Antibody Fv variants against a DUF1289 domain-containing protein

Target, a DUF1289 domain-containing protein from Maricaulaceae: MTEPIWSPCKRVCVVDPNAAICVGCFRTLDELGRWMTMSQQERLAIKPELKAREAAYREKRGLSRR

Starting Fv: VH: QVQLVQSGAEVKKPGASVKVSCKASGYTFTDYPMHWVRQAPGQGLEWIGYIDTDDGDPYYNQKFKNRVTMTRDTSTSTAYMELSRLRSEDTAVYYCARFIMSSESSYTDEDIWGQGTTLTVSS VL: DIQMTQSPSSLSASVGDRVTITCKASQSLLLLQKYSLNWYQQKPGKAPKLLIYAASSLHSGVPSRFSGSGSGTDFTLTISPVQAEDFATYYCQQLLMLPLTFGAGTKLELK

Computed backbone of the complex, before any changes:
């Protein structure tokens, strides 16, 4: 029985090179490069971090816009 | 059924501003970012930026920083791009577009471009 | 920024020919075991139309005489056999990193 790969992809996976992060899903470049070879446990461990990364990314951009 | 319809042609003088609209239909507007691309006469394609249509957060090509503003209205499923302090070099056709991004893309996703809005900037 | 170098800038062909257009990126376009590279066709007065996404995936409704190949930084679009409706300008686009960038285009003309 093959386990389906969990992915946070939202059909927008482009990288902001200054933040080294995908702006659609907030995975790092290292995570993106390794995603298909990770275990499902590793992927799911990243899942709760993505919201925090999104919040931090937006806060930094908001502060720099002031 | 899925389409992007843009506002009509504009003629402007240097120093003015222009605001182009792009109305989406046939799909859930907030599920996809909206990109803007321009093409000067006889020239290639140039990416201007995109807007996340759900939260309204834009990302601009640095070439256009301080001159471009992207907004959207989710109640009308319409994206807007405003370009200020126009120069003759801004003469181009301006497109809105929804791209197929390559990672986990579905076979059923569609590439959609608006029909283009011609901007002429002349003295 | 990722530079996209497209060649040739123009070429002439006859109906029935095999045509190859190349696109070279200044860095690898690999993302999630796929290459973030699209090919478009544009006819005068019209918006671009997607032919190939993910470097080699044929978009729905595009004839199988179009194919994409390549990896890393080097990509090709092949048209075989060329048909009358294929005379147009072709662009590659990278979708890996902001700002998104296009090749300068290749104009395919009837010989």
């Amino acid at each position: 029985m093959t386990e389906p790969i969990w992915s946070p992809c939202k059909r927008v996976c482009v990288v902001d090179p200054n933040a080294a992060i995908c702006v659609g899903c907030f995975r790092t470049l290292d995570e993106l490069g390794r995603w298909m070879t990770m275990s499902q446990q590793e992927r799911l461990a990243i899942k709760p971090e993505l919201k925090a990364r999104e919040a931090a990314y937006r806060e930094k951009r908001g502060l720099s816009r002031r | 059924q899925v389409q992007l319809v843009q506002s009509g042609a504009e003629v402007k003088k240097p120093g003015a501003s222009v605001k182009v609209s792009c109305k989406a239909s046939g799909y859930t507007f907030t599920d996809y970012p909206m990109h803007w691309v321009r093409q000067a006469p006889g020239q290639g394609l140039e990416w201007i930026g995109y807007i996340d249509t759900d939260d309204g957060d834009p990302y601009y090509n640095q070439k256009f920083k301080n001159r471009v503003t992207m907004t959207r209205d989710t109640s009308t499923s319409t994206a807007y791009m405003e370009l200020s302090r126009l120069r003759s070099e801004d003469t181009a056709v301006y497109y809105c577009a929804r791209f197929i991004m390559s990672s986990e893309s579905s076979y059923t996703d569609e590439d959609i471009w608006g029909q283009g809005t011609t901007l002429t900037v002349s003295s | 920024d990722i530079q996209m170098t497209q060649s040739p800038s123009s070429l002439s062909a006859s109906v029935g020919d095999r045509v190859t257009i190349t696109c070279k990126a200044s860095q690898s376009l690999l993302l999630l075991q796929k290459y973030s590279l699209n090919w478009y066709q544009q006819k005068p007065g019209k918006a671009p139309k997607l032919l190939i996404y993910a470097a080699s995936s044929l978009h729905s409704g595009v004839p199988s005489r179009f194919s994409g190949s390549g990896s890393g930084t080097d990509f090709t679009l092949t048209i075989s056999p060329v048909q009358a409706e294929d005379f147009a300008t072709y662009y590659c686009q990278q979708l890996l990193m902001l700002p998104l960038t296009f090749g300068a285009g290749t104009k395919l003309e009837l010989k």

The site centred on the target's R11–P17 loop, with S7, C9, V23 and the helical residues L32, E54, R58 and R61 around it. Numbering is sequential along each chain. Nothing was assayed: all structures and effects on binding were computed.

The first variant, heavy-chain Y32F with light-chain L98T, was predicted to bind about as well as the starting Fv. In CDR-H1, losing the tyrosine hydroxyl removed a hydrogen bond to target R11. In CDR-L3, threonine kept the backbone hydrogen bond to target V15 but lost packing against V14 and V23. New contacts, including a salt bridge from heavy-chain D31 to target R11, may have compensated. The starting Fv remained the parent, to be replaced only by a better variant.

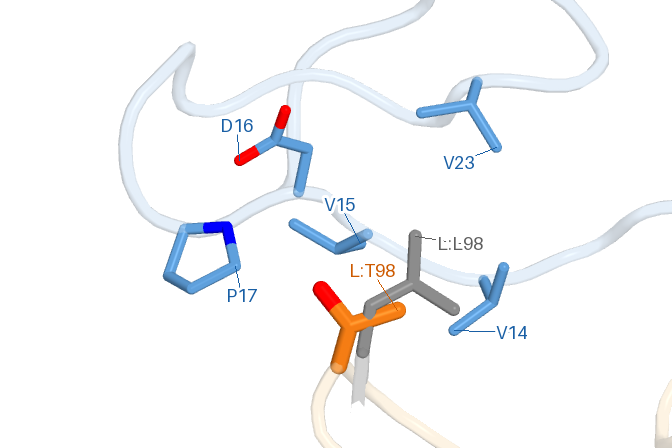
Light-chain L98T, old side chain gray and new orange, with target V14, V15 and V23 in blue. Dashes in these pictures mark polar contacts in a single prediction; a bond that most other predictions lack is treated as absent in the text.

In the heavy-chain D52P and D55K variant, the modelled interaction was strengthened. In CDR-H2, D55 had paired with target R58 while lying near the like-charged E54; lysine formed a salt bridge with E54 instead. Proline gave up only a marginal contact with target R58. Relief of repulsion was a plausible cause, though the edits were not separated. Both entered the parent.

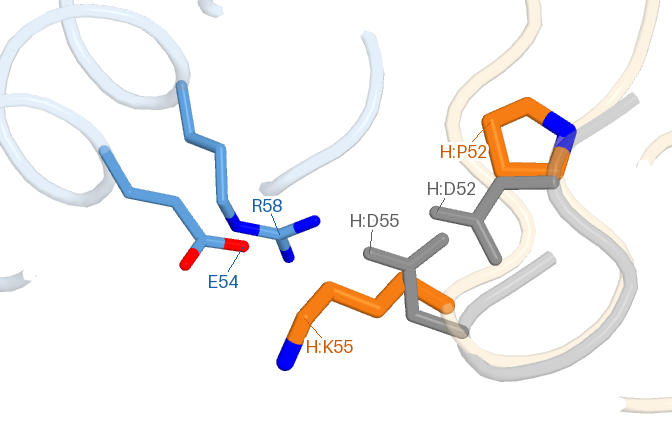
Heavy-chain D55K and D52P with target E54 and R58.

Relative to the parent, heavy-chain Y59W and S102L left the predicted association about unchanged. Tryptophan still lay against target R61 and added a hydrogen bond to D16, while the CDR-H3 leucine only grazed target C13. The extra bond brought no evident net benefit.

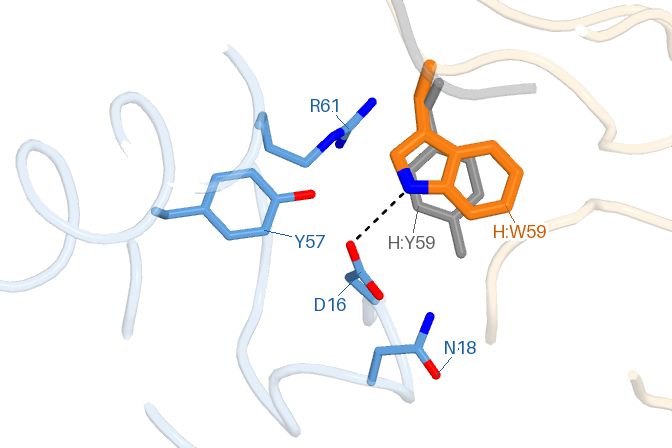
Heavy-chain Y59W with target D16, Y57 and R61.

With heavy-chain Y32F and light-chain L31Y in place, computed binding stayed level. Phenylalanine kept the packing against target R11, and the CDR-L1 tyrosine covered target C13 and L32 as leucine had, suggesting some freedom of shape there.

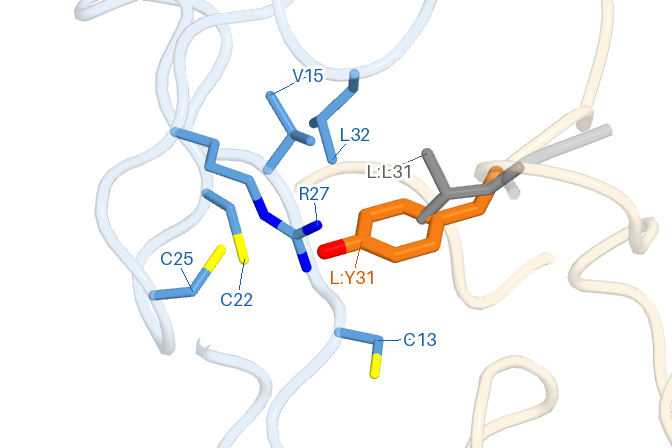
Light-chain L31Y with target C13 and L32.

For heavy-chain D31Y with light-chain L32Y, predicted binding worsened. Heavy-chain position 31 remained at the fringe of target R11. The light-chain tyrosine kept contact with target L32, reached C13 and hydrogen-bonded to R27, but lost leucine's contact with W35. That nonpolar packing may have been worth more than its replacements.

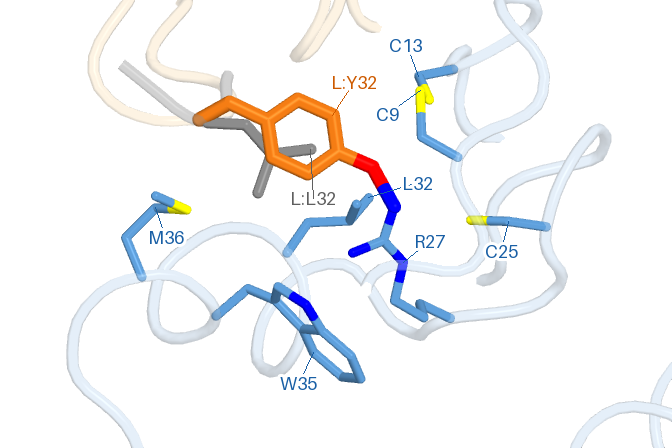
Light-chain L32Y with target C13, R27, L32 and W35.

With heavy-chain Y59A and Y107N, the target was predicted to be engaged less well than by the parent. The tyrosines had rested against target R61 and R11, respectively. The variant could not be placed reliably, so loss of ring packing against these arginines was only an inference.

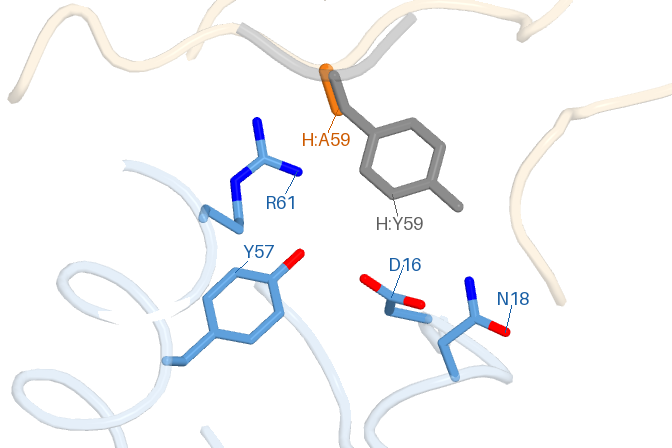
Heavy-chain Y59A with target D16, Y57 and R61.

The heavy-chain Y59R and Y107D variant, built from the same parent, was a far weaker binder in the model. Its bound arrangement was also too uncertain to read. Both rings were gone, and a positive charge near target R61 might have added repulsion.

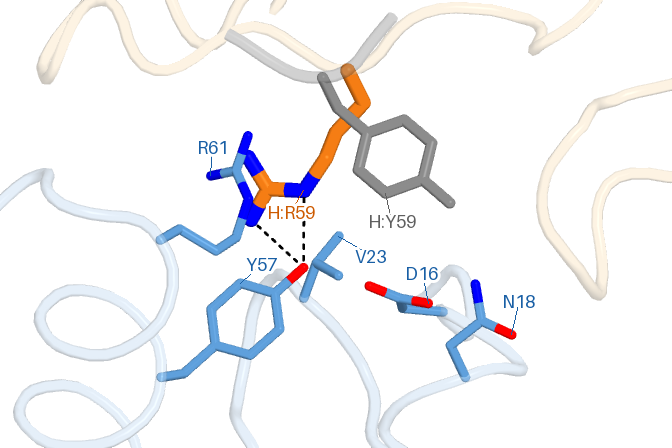
Heavy-chain Y59R with target D16, V23, Y57 and R61.

In the heavy-chain P58L and Y107K variant, the computed interaction was preserved. Position 58 hydrogen-bonded to target R61 through its backbone, which leucine could do equally well. Lysine lost the contact with target R11, perhaps offset by heavy-chain Y59 settling against target V23 and Y57.

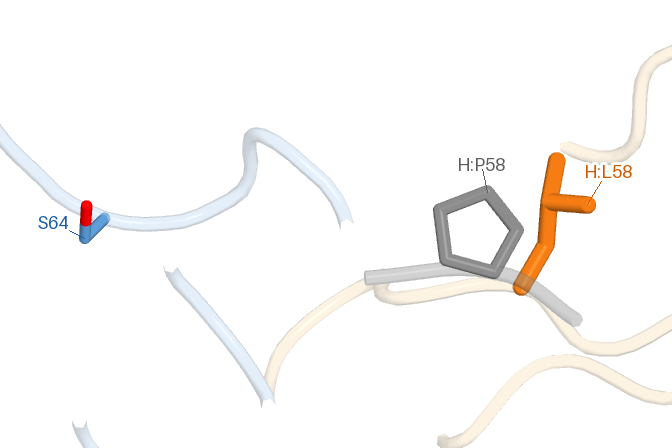
Heavy-chain P58L with target S64.

Relative to the parent, heavy-chain M101F and light-chain L96F strengthened the predicted association. In CDR-H3, phenylalanine spanned target V12 and V14, where methionine had covered only V14. Light-chain position 96 kept its backbone bond to target V15, and light-chain M97 shifted from target V15 to P17. Broader cover of the valines may have helped, although neither edit was tested alone. Both were carried forward.

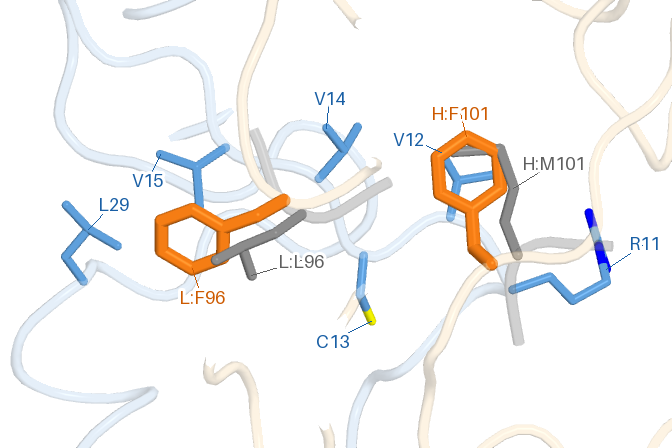
Heavy-chain M101F and light-chain L96F with target V12, V14, V15 and L29.

With heavy-chain Y32H and Y59F in place, modelled binding fell sharply. Histidine still met target R11, and phenylalanine kept target R61 while trading D16 for R58. Light-chain L32 and L98 lost contact with target W35 and D16, respectively. A hydrogen-bond donor at heavy-chain 59 may matter, since tryptophan had been tolerated, but these modest shifts did not explain so large a drop.

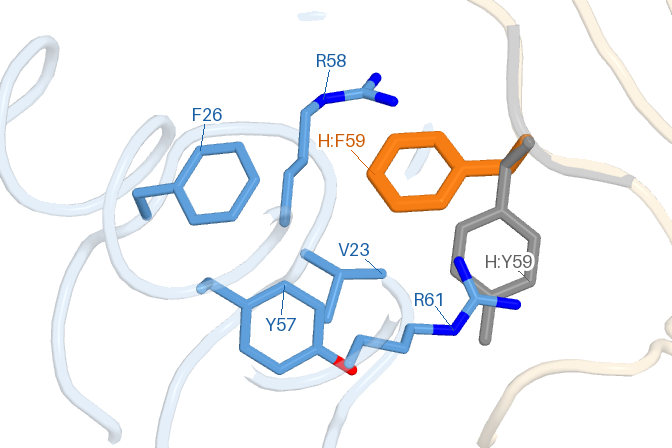
Heavy-chain Y59F, the old binder overlaid on the new pose, with target Y57, R58 and R61.

For heavy-chain P33W with S102V, predicted binding improved. The CDR-H1 proline had touched only target V12, whereas tryptophan extended across V12, V23 and G24. Position 102 stayed peripheral, and heavy-chain E104 moved its packing from target C9 to W35 and M36. The large ring probably buried more nonpolar surface, though valine could have influenced CDR-H3. This variant became the parent.

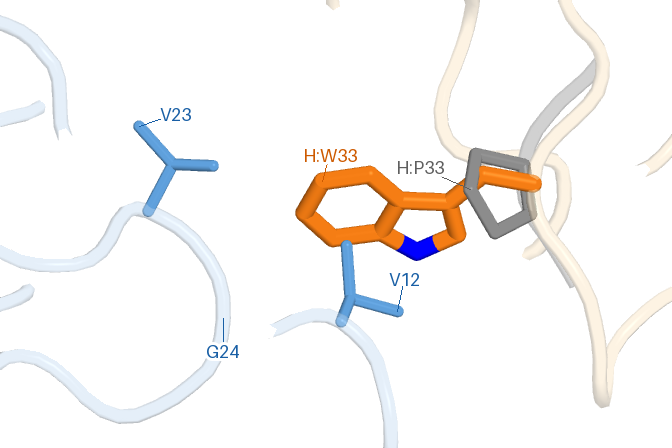
Heavy-chain P33W with target V12, V23 and G24.

With heavy-chain K55D and F101M, modelled engagement of the target was poorer than the parent's. These reversions exchanged the salt bridge to target E54 for one to R58 and withdrew position 101 from target V12. Because heavy-chain P52 and light-chain F96 remained, the result suggested that heavy-chain K55, F101 or both had contributed to the earlier gains.

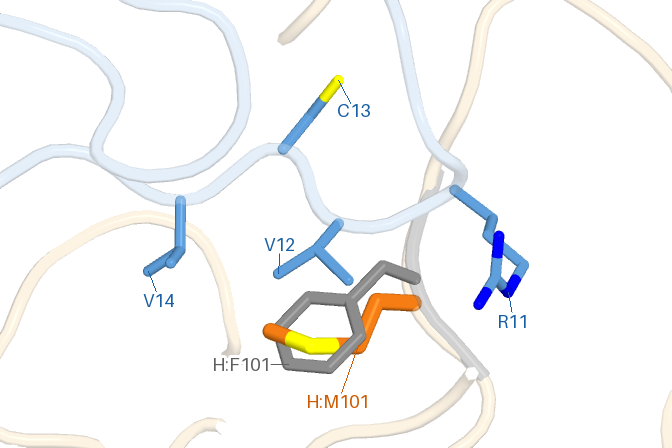
Heavy-chain F101M with target V12 and V14.

The heavy-chain Y107E and D109Y variant was predicted to be neither stronger nor weaker than the parent. The two CDR-H3 positions swapped roles at target R11: 107 took over the salt bridge and 109 the packing. The arginine still had an acid and a ring beside it, which may have been enough.

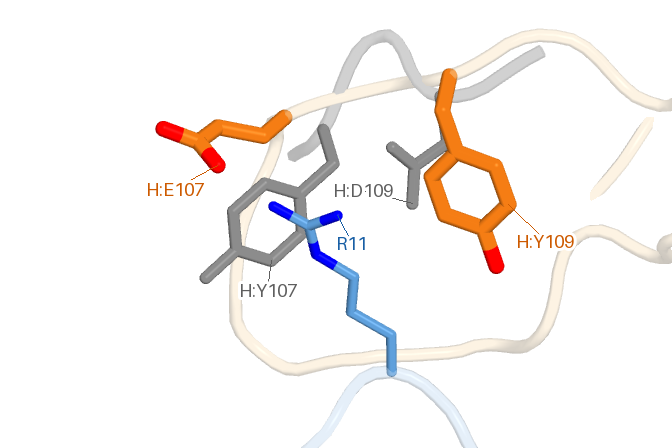
Heavy-chain D109Y and Y107E with target R11.

In the heavy-chain Y50M and K55W variant, the modelled interaction was maintained. Methionine loosened the contact with target V23. Tryptophan gave up the bridge to target E54 but lay against R58 without lysine's like charge, while heavy-chain D57 switched from target R58 to R61 and R65. Gains and losses apparently balanced.

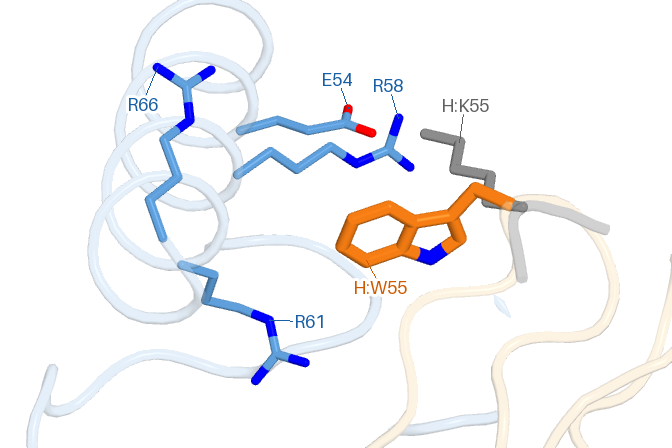
Heavy-chain K55W with target E54, R58 and R61.

Relative to the parent, light-chain L31D and M97W weakened the computed association. Aspartate lost leucine's hold on target C13 and L32, and neighbouring light-chain L32 also left target C13. Tryptophan reached beyond target P17 to V15 and L29. Putting a charge beside a nonpolar patch seemed the likelier liability.

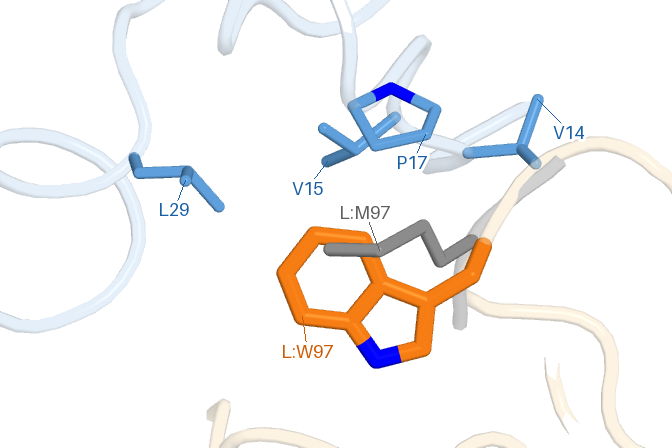
Light-chain M97W with target V15, P17 and L29.

With heavy-chain E104D and light-chain L95T in place, expected binding held level. The shorter acid kept the hydrogen bond to target S7 and the salt bridge to R27 but lost packing against S7, W35 and M36, suggesting that the polar contacts sufficed. Light-chain position 95 only skimmed target C13 and V14 either way.

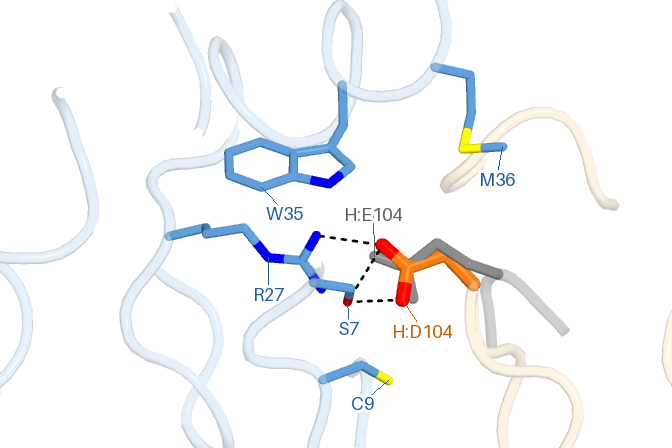
Heavy-chain E104D with target S7, R27, W35 and M36.

For heavy-chain S105I with light-chain L31M, the prediction was improved binding. Isoleucine just reached target S7, where serine had made no lasting contact. Methionine covered target C13 and L32 as before, and light-chain L32 gained a backbone hydrogen bond with target L32. A small adjustment of CDR-L1 may have helped; the edited side chains' own contacts explained little. Both edits were kept.

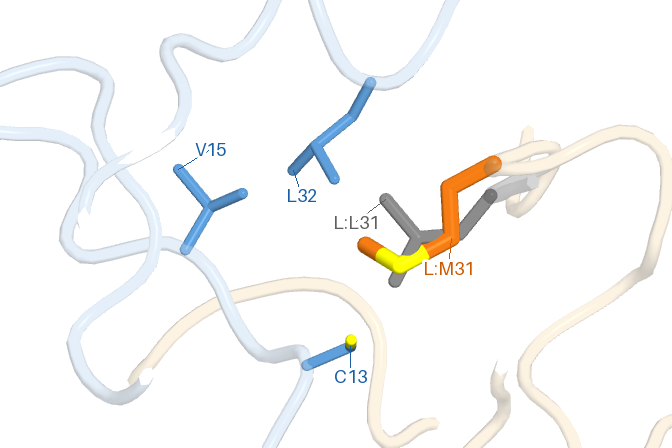
Light-chain L31M with target C13, V15 and L32.

With heavy-chain S103V and Y107Q, the target was engaged less well than by the parent, according to the model. Valine packed against target C9 and R11, where serine had only brushed C9. However, glutamine lost the ring's contact with target R11, and heavy-chain Y32 and E104 lost hydrogen bonds to target R11 and W35, respectively. Disturbing the arginine's surroundings may have outweighed the new packing.

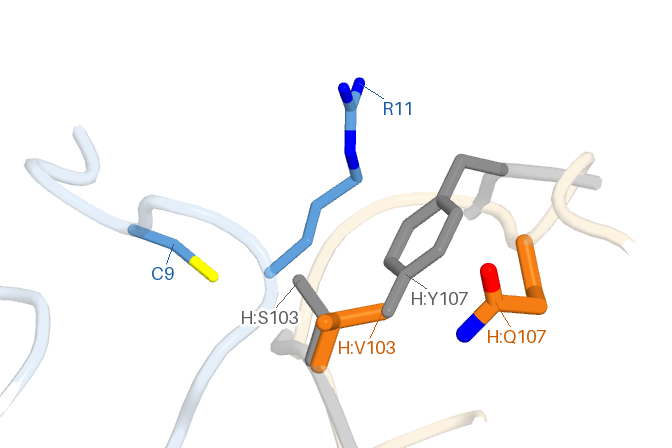
Heavy-chain S103V and Y107Q with target C9 and R11.

The best design carried heavy-chain P33W, D52P, D55K, M101F, S102V and S105I, with light-chain L31M and L96F. It was predicted to bind far better than the starting Fv, with a confidently modelled interface.

Final Fv: VH: QVQLVQSGAEVKKPGASVKVSCKASGYTFTDYWMHWVRQAPGQGLEWIGYIPTDKGDPYYNQKFKNRVTMTRDTSTSTAYMELSRLRSEDTAVYYCARFIFVSEISYTDEDIWGQGTTLTVSS VL: DIQMTQSPSSLSASVGDRVTITCKASQSLLMLQKYSLNWYQQKPGKAPKLLIYAASSLHSGVPSRFSGSGSGTDFTLTISPVQAEDFATYYCQQLFMLPLTFGAGTKLELK

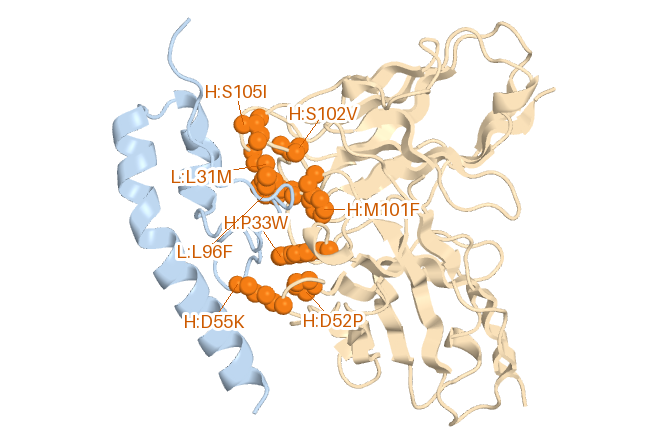
The final complex, target pale blue and binder pale orange, with side chains that differ from the start as orange spheres.

Although paired edits left individual contributions uncertain, the predictions favored aromatic rings at heavy-chain 33 and 101 over target V12, V14 and V23. They also favored nonpolar side chains at light-chain 31 and 32, here methionine and leucine, against target C13, L32 and W35. Light-chain 96 and 98 held target V15 through their backbones.

Around that core, the preferred designs had an acid at heavy-chain 104 for target S7 and R27, and rings plus an acid around target R11, supplied by heavy-chain 32, 107 and 109. Heavy-chain 55 suited lysine or tryptophan near target E54 and R58, and heavy-chain 59 suited tyrosine or tryptophan beside target R61. The predictions disfavored variants with aspartate at light-chain 31 or heavy-chain 55, tyrosine at light-chain 32, histidine at heavy-chain 32, or alanine, arginine or phenylalanine at heavy-chain 59, as well as most that removed the ring at heavy-chain 107 without supplying another.